# DUF3173 domain-containing protein (Bacillales): antibody Fv variants

Target: MRKITVEKTARILNDFNISFTEGAVKSLVQRQLLKTVPLEYEKRRNSKYNFAIPIKTLGDFLRDKGFTDDEIKNALPYGVEI

Starting design, an Fv with VH and VL each numbered sequentially from its first residue: VH: EVQLVESGGGLVQPGGSLRLSCAASGFTFSDSYMHWVRQAPGKGLEWLGEIEVGDGDTDYADSVKGRFTISADTSKNTAYLQMNSLRAEDTAVYYCARALSDSLSQALDYWGQGTLVTVSS VL: DIQMTQSPSSLSASVGDRVTITCRASQDIFDDLAWYQQKPGKAPKLLIYSASSLESGVPSRFSGSGSGTDFTLTISSLQPEDFATYYCQQDWNYPFTFGQGTKVEIK

This is the structural model for those sequences.
Amino acid sequence: MRKITVEKTARILNDFNISFTEGAVKSLVQRQLLKTVPLEYEKRRNSKYNFAIPIKTLGDFLRDKGFTDDEIKNALPYGVEI
Amino acid sequence: EVQLVESGGGLVQPGGSLRLSCAASGFTFSDSYMHWVRQAPGKGLEWLGEIEVGDGDTDYADSVKGRFTISADTSKNTAYLQMNSLRAEDTAVYYCARALSDSLSQALDYWGQGTLVTVSS
Amino acid sequence: DIQMTQSPSSLSASVGDRVTITCRASQDIFDDLAWYQQKPGKAPKLLIYSASSLESGVPSRFSGSGSGTDFTLTISSLQPEDFATYYCQQDWNYPFTFGQGTKVEIK
């Protein structure tokens, strides 16, 4: 399952003018508006957080915000399915 | 210790087929991302494709899409590159490599020794 | 596809020199850049991942910097074993393209 860090998610959502900080991404997660998967201890070298956001989940979130399939595919890696 | 060992290279005629194997040891293969990279003689590195071993998801470079297929057999800890409709420009050393599993990065931290494929009449 | 352009294509240097190699991406790749060293007849070896993180077992004279589109590999004091070809690779999006390589030769 392809996933990205909270850090990269914050930068992407900033590009969509949805949120501007890692703290804002954490708030979305805490409010269950953005679902996550755990990052195991061995898999956290590039992130301060013990969870990551699946690419599909981020794509679904952006689609629910009303962004087009083309806008989402241009912003996300790995050929996200919508 | 992590080890990757490619095999199956050799001489093949244009239009022919060849299957390369990448035997893996020293890590949890089913949690890994395995990549294939080739290098034509005297040339640079060319990424060919990858497989997420756990779910079988693959992606390919346009230069090989439709001709090459990546697969994995978790019972044998082995990744495969099936090459069909081979052309002279497919002549290269073929490497398998493992992505960093703990960083969400696809940087390639372990590589096999490579296996030579020569496509010639 | 994201094109990766290395500069220079080759250079000559003496032992002890500071060597700088650059890599430019055709679009923003964040910090998703790796550097590899390859010696003749050998597989590439990972030096740097995530633009600036040193891979385990790699000498500290190697360092990486940059983000976005412009990246640099630096060898602070070139050693005899550092004469090799160096490649960058982006791992932000498929296909995970390499730069064309930079050959570092003895002057």

All structures here are modelled, and every statement about better or worse binding rests on a predicted interface score, not a measurement.

## VL Y49E

This variant carried one replacement, Y49E, in the VL framework, and it outperformed the starting design in silico. Tyr49 had made only marginal contact with target Arg45 and Asn46. Glu49 packed against Arg45 and formed a salt bridge with it. Nearby, VL Asp31 gained a hydrogen bond to target Asn46, while Ser50 now bonded to Asn46 through its backbone rather than its side chain. The likely reason for the gain is charge: an acid suits a basic arginine better than a neutral ring does. Y49E was carried forward.

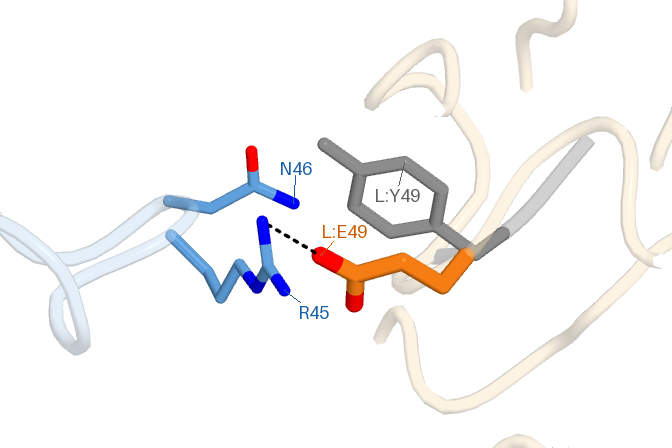
VL Y49E beside target Arg45 and Asn46, with the old side chain in gray, the new one in orange and the target in blue. The close-ups each come from a single predicted structure, whose polar contacts are dashed; only those that persist from model to model count as bonds in the text.

## VH E50Y/D102E

This variant paired E50Y in CDR-H2 with D102E in CDR-H3, and it ranked far worse than the current lead. Glu50 had held a salt bridge with target Arg2; Tyr50 had no steady contact with the target. Asp102 had packed against target Lys43, whereas Glu102 only grazed Lys3 and Lys43, despite keeping the same charge. The modelled binding pose also shifted, and VH Tyr33 and Glu52 both lost hydrogen bonds to the backbone of target Met1. Losing the acid opposite Arg2 may have contributed, but the pair was not separated. The lead stayed as it was.

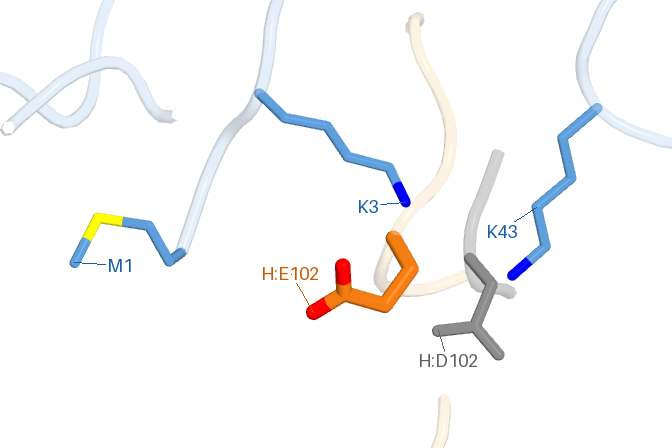
VH D102E near target Met1, Lys3 and Lys43.

## VH L104I/VL N93H

Here L104I in CDR-H3 was combined with N93H in CDR-L3, and the variant scored far above the current lead. Ile104 kept Leu104's packing on target Lys3, Thr5 and Leu39, added Arg45, and gained a hydrogen bond from its backbone to Arg2. Asn93 had packed on target Pro77 and bonded to the backbone of Tyr78. His93 instead bonded to the backbone of Asn74 and Leu76, and packed across Asn74, Pro77, Tyr78 and Gly79. VH Tyr33 and Gln106 also gained hydrogen bonds to Tyr78. The larger histidine ring may simply cover more of this loop, though the gain cannot be assigned to either replacement alone. Both were carried forward.

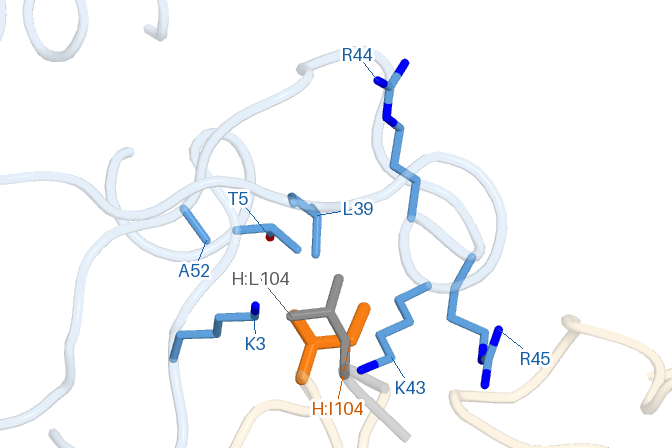
VH L104I against target Lys3, Thr5, Leu39 and Arg45.

## VH S103A

The single replacement S103A, in CDR-H3, ranked worse than the current lead. Ser103 had barely met target Arg2 and Lys3, and Ala103 made a backbone hydrogen bond to Tyr78. Around it, VH Glu50 regained a salt bridge with Arg2 and VL Tyr94 a hydrogen bond to it, but VH Tyr33 lost its bond to Tyr78 and Ile104 its backbone bond to Arg2. With contacts both won and lost, the model offers no clear explanation. Ser103 was kept.

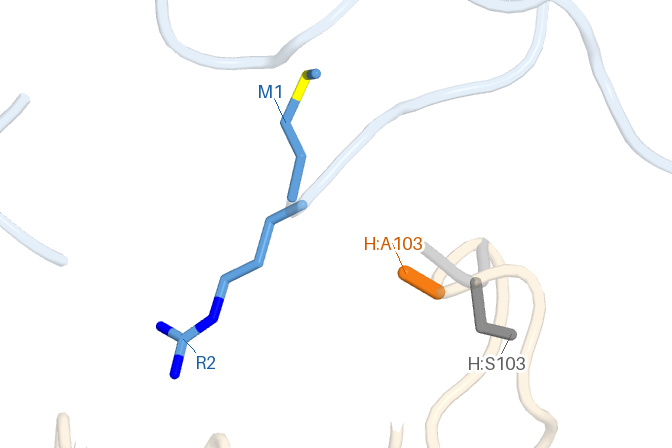
VH S103A near target Met1 and Arg2.

## VL S50Y/S52D

Two CDR-L2 replacements, S50Y and S52D, were made together, and the variant scored far below the current lead. Ser50 had bonded to target Asn46 through its backbone; Tyr50 packed on that residue without the bond. Ser52 had also hydrogen-bonded to Asn46, and Asp52 hardly reached it. Further away, VH Asp102 lost a salt bridge with Lys43, and VL Asp28 lost one with Arg11. One possible reason is that the bulky tyrosine fitted poorly here, but this variant alone could not show which replacement did the harm. Neither was kept.

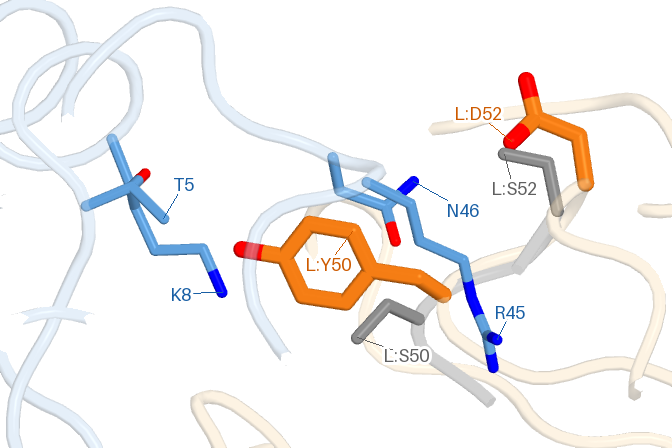
VL S50Y and S52D around target Thr5, Lys8, Arg45 and Asn46.

## VL S52D

S52D was then tested by itself in CDR-L2, and it underperformed the current lead in silico, though less severely than the S50Y/S52D pair. Again the hydrogen bond from Ser52 to target Asn46 gave way to slight contact, and VL Asp28 lost its salt bridge with Arg11. That lost charge pairing may explain part of the drop. Because the pair had fared worse still against the same lead, S50Y probably added a cost of its own. Ser52 stayed.

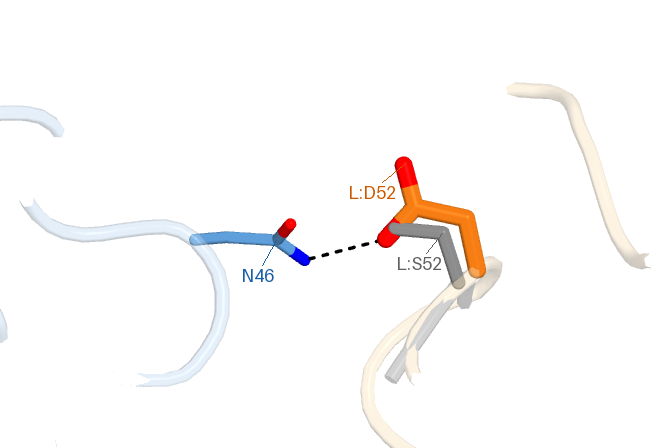
VL S52D beside target Asn46.

## VL F30Y/F96H

This variant joined F30Y in CDR-L1 to F96H in CDR-L3, and it ranked far worse than the current lead. Tyr30 kept Phe30's packing on target Lys8, Arg11 and Ile12, and added a hydrogen bond to Asp15. His96, by contrast, had no steady contact, where Phe96 had packed on Tyr78. VH Tyr33 also lost its hydrogen bond to Tyr78. The contacts point towards position 96, where a more polar ring may suit the site less well, but the two effects were not isolated. The lead was unchanged.

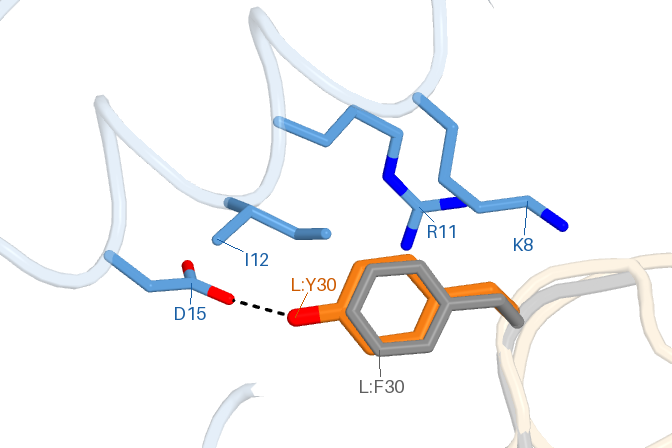
VL F30Y against target Lys8, Arg11, Ile12 and Asp15.

## VH S103E/VL S50T

S103E in CDR-H3 and S50T in CDR-L2 were made together, and the variant outperformed the current lead in silico. Where Ser103 had made only light contact with Arg2 and Lys3, Glu103 formed salt bridges with target Lys43 and Arg45, packed on Lys43, and shared a backbone-to-backbone hydrogen bond with Lys3. Thr50 kept Ser50's backbone bond to Asn46, added a side-chain bond to the same residue, and packed on Arg45. VH Asp102 lost its salt bridge with Lys43 but gained a backbone-to-backbone bond with Met1. An acid placed between two basic residues is a plausible source of the gain, though Thr50 may have shared in it. Both replacements were carried forward.

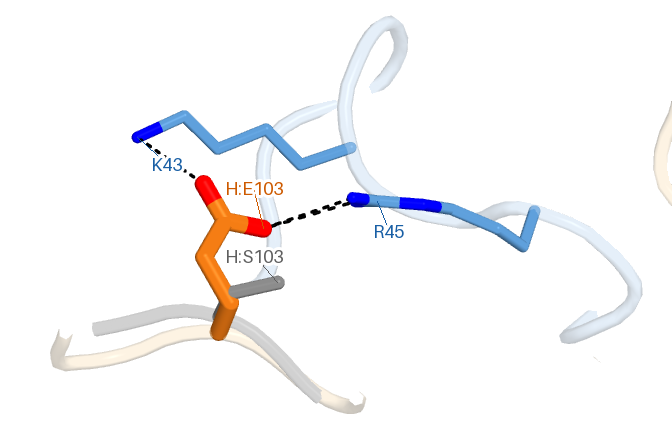
VH S103E between target Lys43 and Arg45.

## VL F96Y

F96Y, a lone replacement in CDR-L3, scored far below the current lead. Phe96 had packed on target Tyr78; Tyr96 made only faint contact with Arg2, Pro77 and Tyr78. VH Tyr33 and Asp102 lost hydrogen bonds with Met1, and Ile104 lost its packing on Thr5. The added hydroxyl probably suited this packed position poorly, even though the ring remained aromatic. Phe96 was kept.

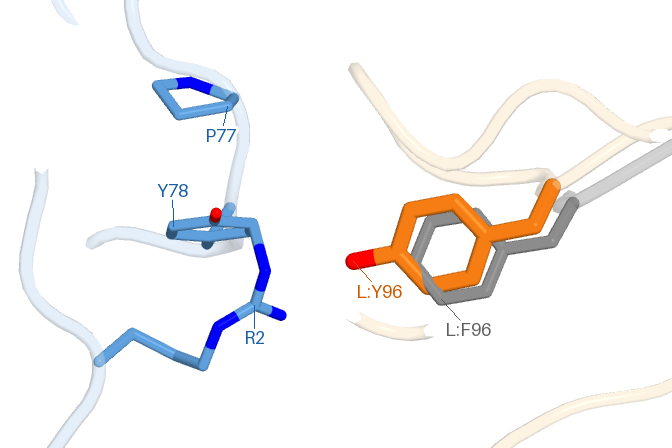
VL F96Y near target Arg2, Pro77 and Tyr78.

## VL D31W/W92M

D31W in CDR-L1 was paired with W92M in CDR-L3, and this variant also ranked far worse than the current lead. Asp31 had formed a salt bridge with target Lys8; Trp31 packed on Glu7, Lys8 and Asn46 instead. Trp92 had covered Ala75, Leu76 and Pro77, but Met92 packed on Pro77 alone, keeping the backbone-to-backbone bond with Tyr78. Lost charge pairing and lost aromatic surface could each have contributed, and the pair does not separate them. Neither replacement was kept.

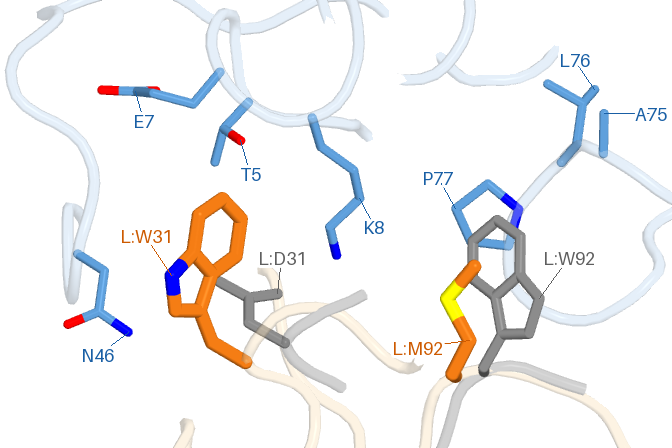
VL D31W and W92M, with target Glu7, Lys8, Asn46, Ala75, Leu76 and Pro77.

## VL D91S

Replacing Asp91 in CDR-L3, D91S scored far below the current lead. Asp91 had made a hydrogen bond to target Arg2 through its backbone, and Ser91 came close to Arg2 without that bond. VH Glu103 lost its salt bridge with Arg45, and VL Phe30 its packing on Ile12. Removing a negative charge close to Arg2 may also have hurt, although no salt bridge was modelled there. Asp91 stayed.

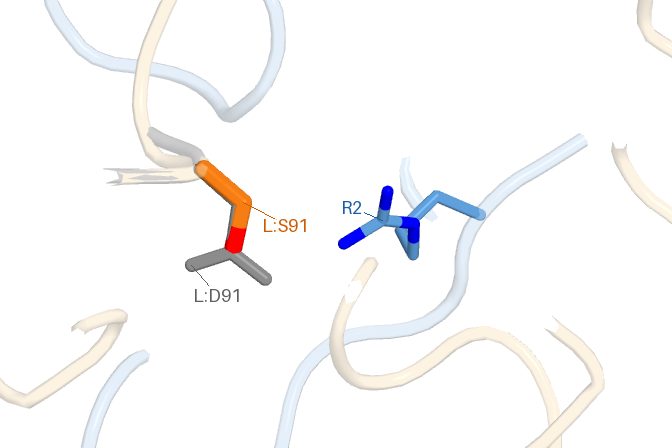
VL D91S beside target Arg2.

## VL S52A

S52A, in CDR-L2, ranked about level with the current lead. Ser52's hydrogen bond to target Asn46 disappeared, leaving Ala52 in slight contact, and no other contact changed notably. That single bond therefore seems to matter little to the prediction, perhaps because Thr50 also bonded to Asn46. With no gain, Ser52 was retained.

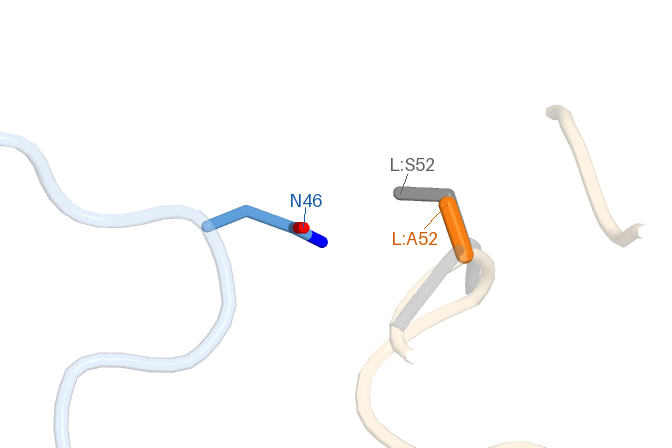
VL S52A beside target Asn46.

## VL W92Y

The CDR-L3 replacement W92Y ranked far worse than the current lead. Tyr92 kept the packing on target Pro77 and the backbone-to-backbone bond with Tyr78, but gave up Trp92's contact with Ala75 and Leu76. VH Tyr33 lost its hydrogen bonds to Met1 and Tyr78. Tyrosine's smaller ring probably left part of the surface uncovered. Trp92 was kept.

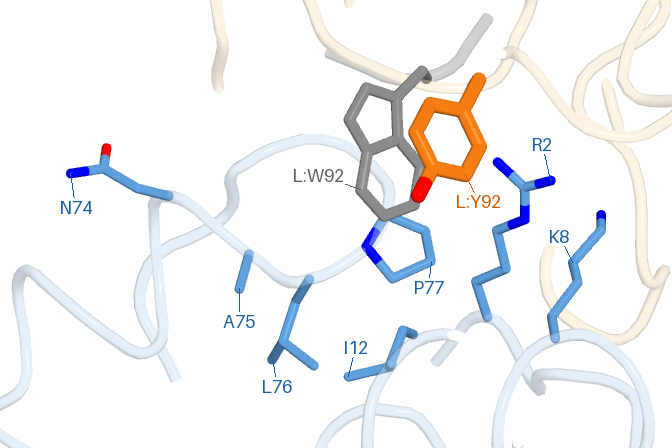
VL W92Y against target Ala75, Leu76 and Pro77.

## VH E103M/VL F96I

E103M in CDR-H3 and F96I in CDR-L3 were combined, and the variant underperformed the current lead by a large margin in silico. Met103 still packed on target Lys43 and Arg45, but without Glu103's salt bridges. Ile96 lost steady contact with Tyr78. VH Asp102 did form a salt bridge with Lys43, without rescuing the prediction. Loss of charge at 103 and of the aromatic ring at 96 are both plausible causes, not separated here. The lead held.

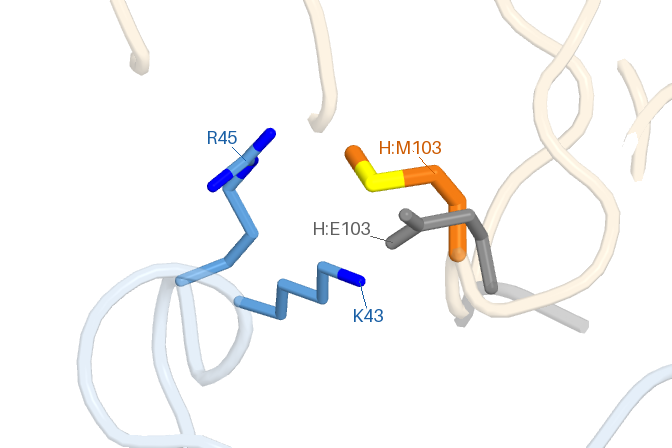
VH E103M near target Lys43 and Arg45.

## VH E50Q/VL F30M

E50Q in CDR-H2 was joined with F30M in CDR-L1, and the variant scored far below the current lead. Glu50 had by now only brushed target Tyr78, and Gln50 had no steady contact. Met30 packed on the same Lys8, Arg11 and Ile12 as Phe30. Elsewhere, VH Tyr33, Asp102 and Glu103 lost hydrogen bonds with Met1 or Lys3. The direct contacts do not explain so large a drop. Neither replacement was adopted.

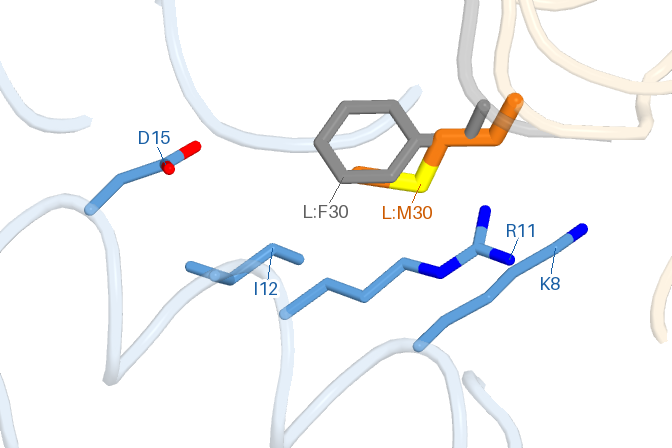
VL F30M against target Lys8, Arg11, Ile12 and Asp15.

## The final design

The best design overall was the lead from VH S103E/VL S50T, which also carried VL Y49E and VH L104I/VL N93H. It ranked far better than the starting design.

Final design: VH: EVQLVESGGGLVQPGGSLRLSCAASGFTFSDSYMHWVRQAPGKGLEWLGEIEVGDGDTDYADSVKGRFTISADTSKNTAYLQMNSLRAEDTAVYYCARALSDEISQALDYWGQGTLVTVSS VL: DIQMTQSPSSLSASVGDRVTITCRASQDIFDDLAWYQQKPGKAPKLLIETASSLESGVPSRFSGSGSGTDFTLTISSLQPEDFATYYCQQDWHYPFTFGQGTKVEIK

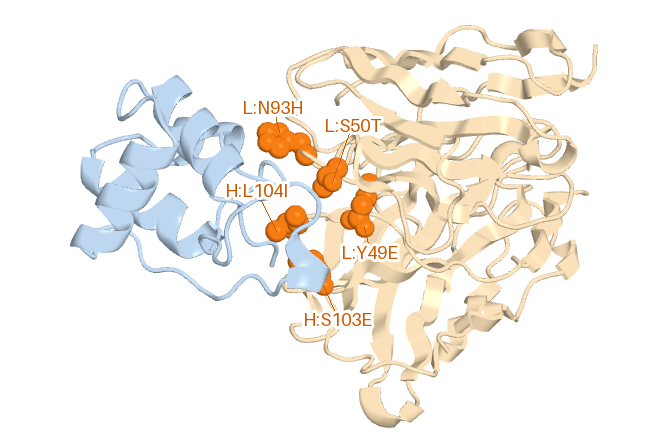
The whole final complex, with the target in pale blue, the binder in pale orange and the side chains that differ from the start as orange spheres.

## What this target wants from a binder

The predictions favor acids facing the target's basic patch. VL Glu49 at Arg45 is the clearest case, since it was tested alone. VH Glu103, facing Lys43 and Arg45, fits the same pattern, but it arrived with Thr50 and its loss was tested only alongside F96I. VL Asp91, near Arg2, is best left alone. VH Glu50 and VL Asp31 are also safer kept, though both were replaced only in pairs.

On the loop from Leu76 to Tyr78, the predictions favor large aromatic side chains in CDR-L3. Trp92 should stay, as even tyrosine ranked far worse. Phe96 should stay too: tyrosine failed alone, and histidine and isoleucine each appeared in a poorly ranked pair. His93 and VH Ile104 look favorable together, with their shares unknown. VL Phe30 packs on Lys8, Arg11 and Ile12, but its alternatives were never tested alone.

Around Asn46, small residues in CDR-L2 look best. Position 50 accepted threonine within a better-ranked pair, while tyrosine probably did harm. Position 52 tolerated alanine but not aspartate, so acids are not welcome everywhere. The things to avoid are added polarity at VL 96, a smaller ring at VL 92, and bulk at VL 50.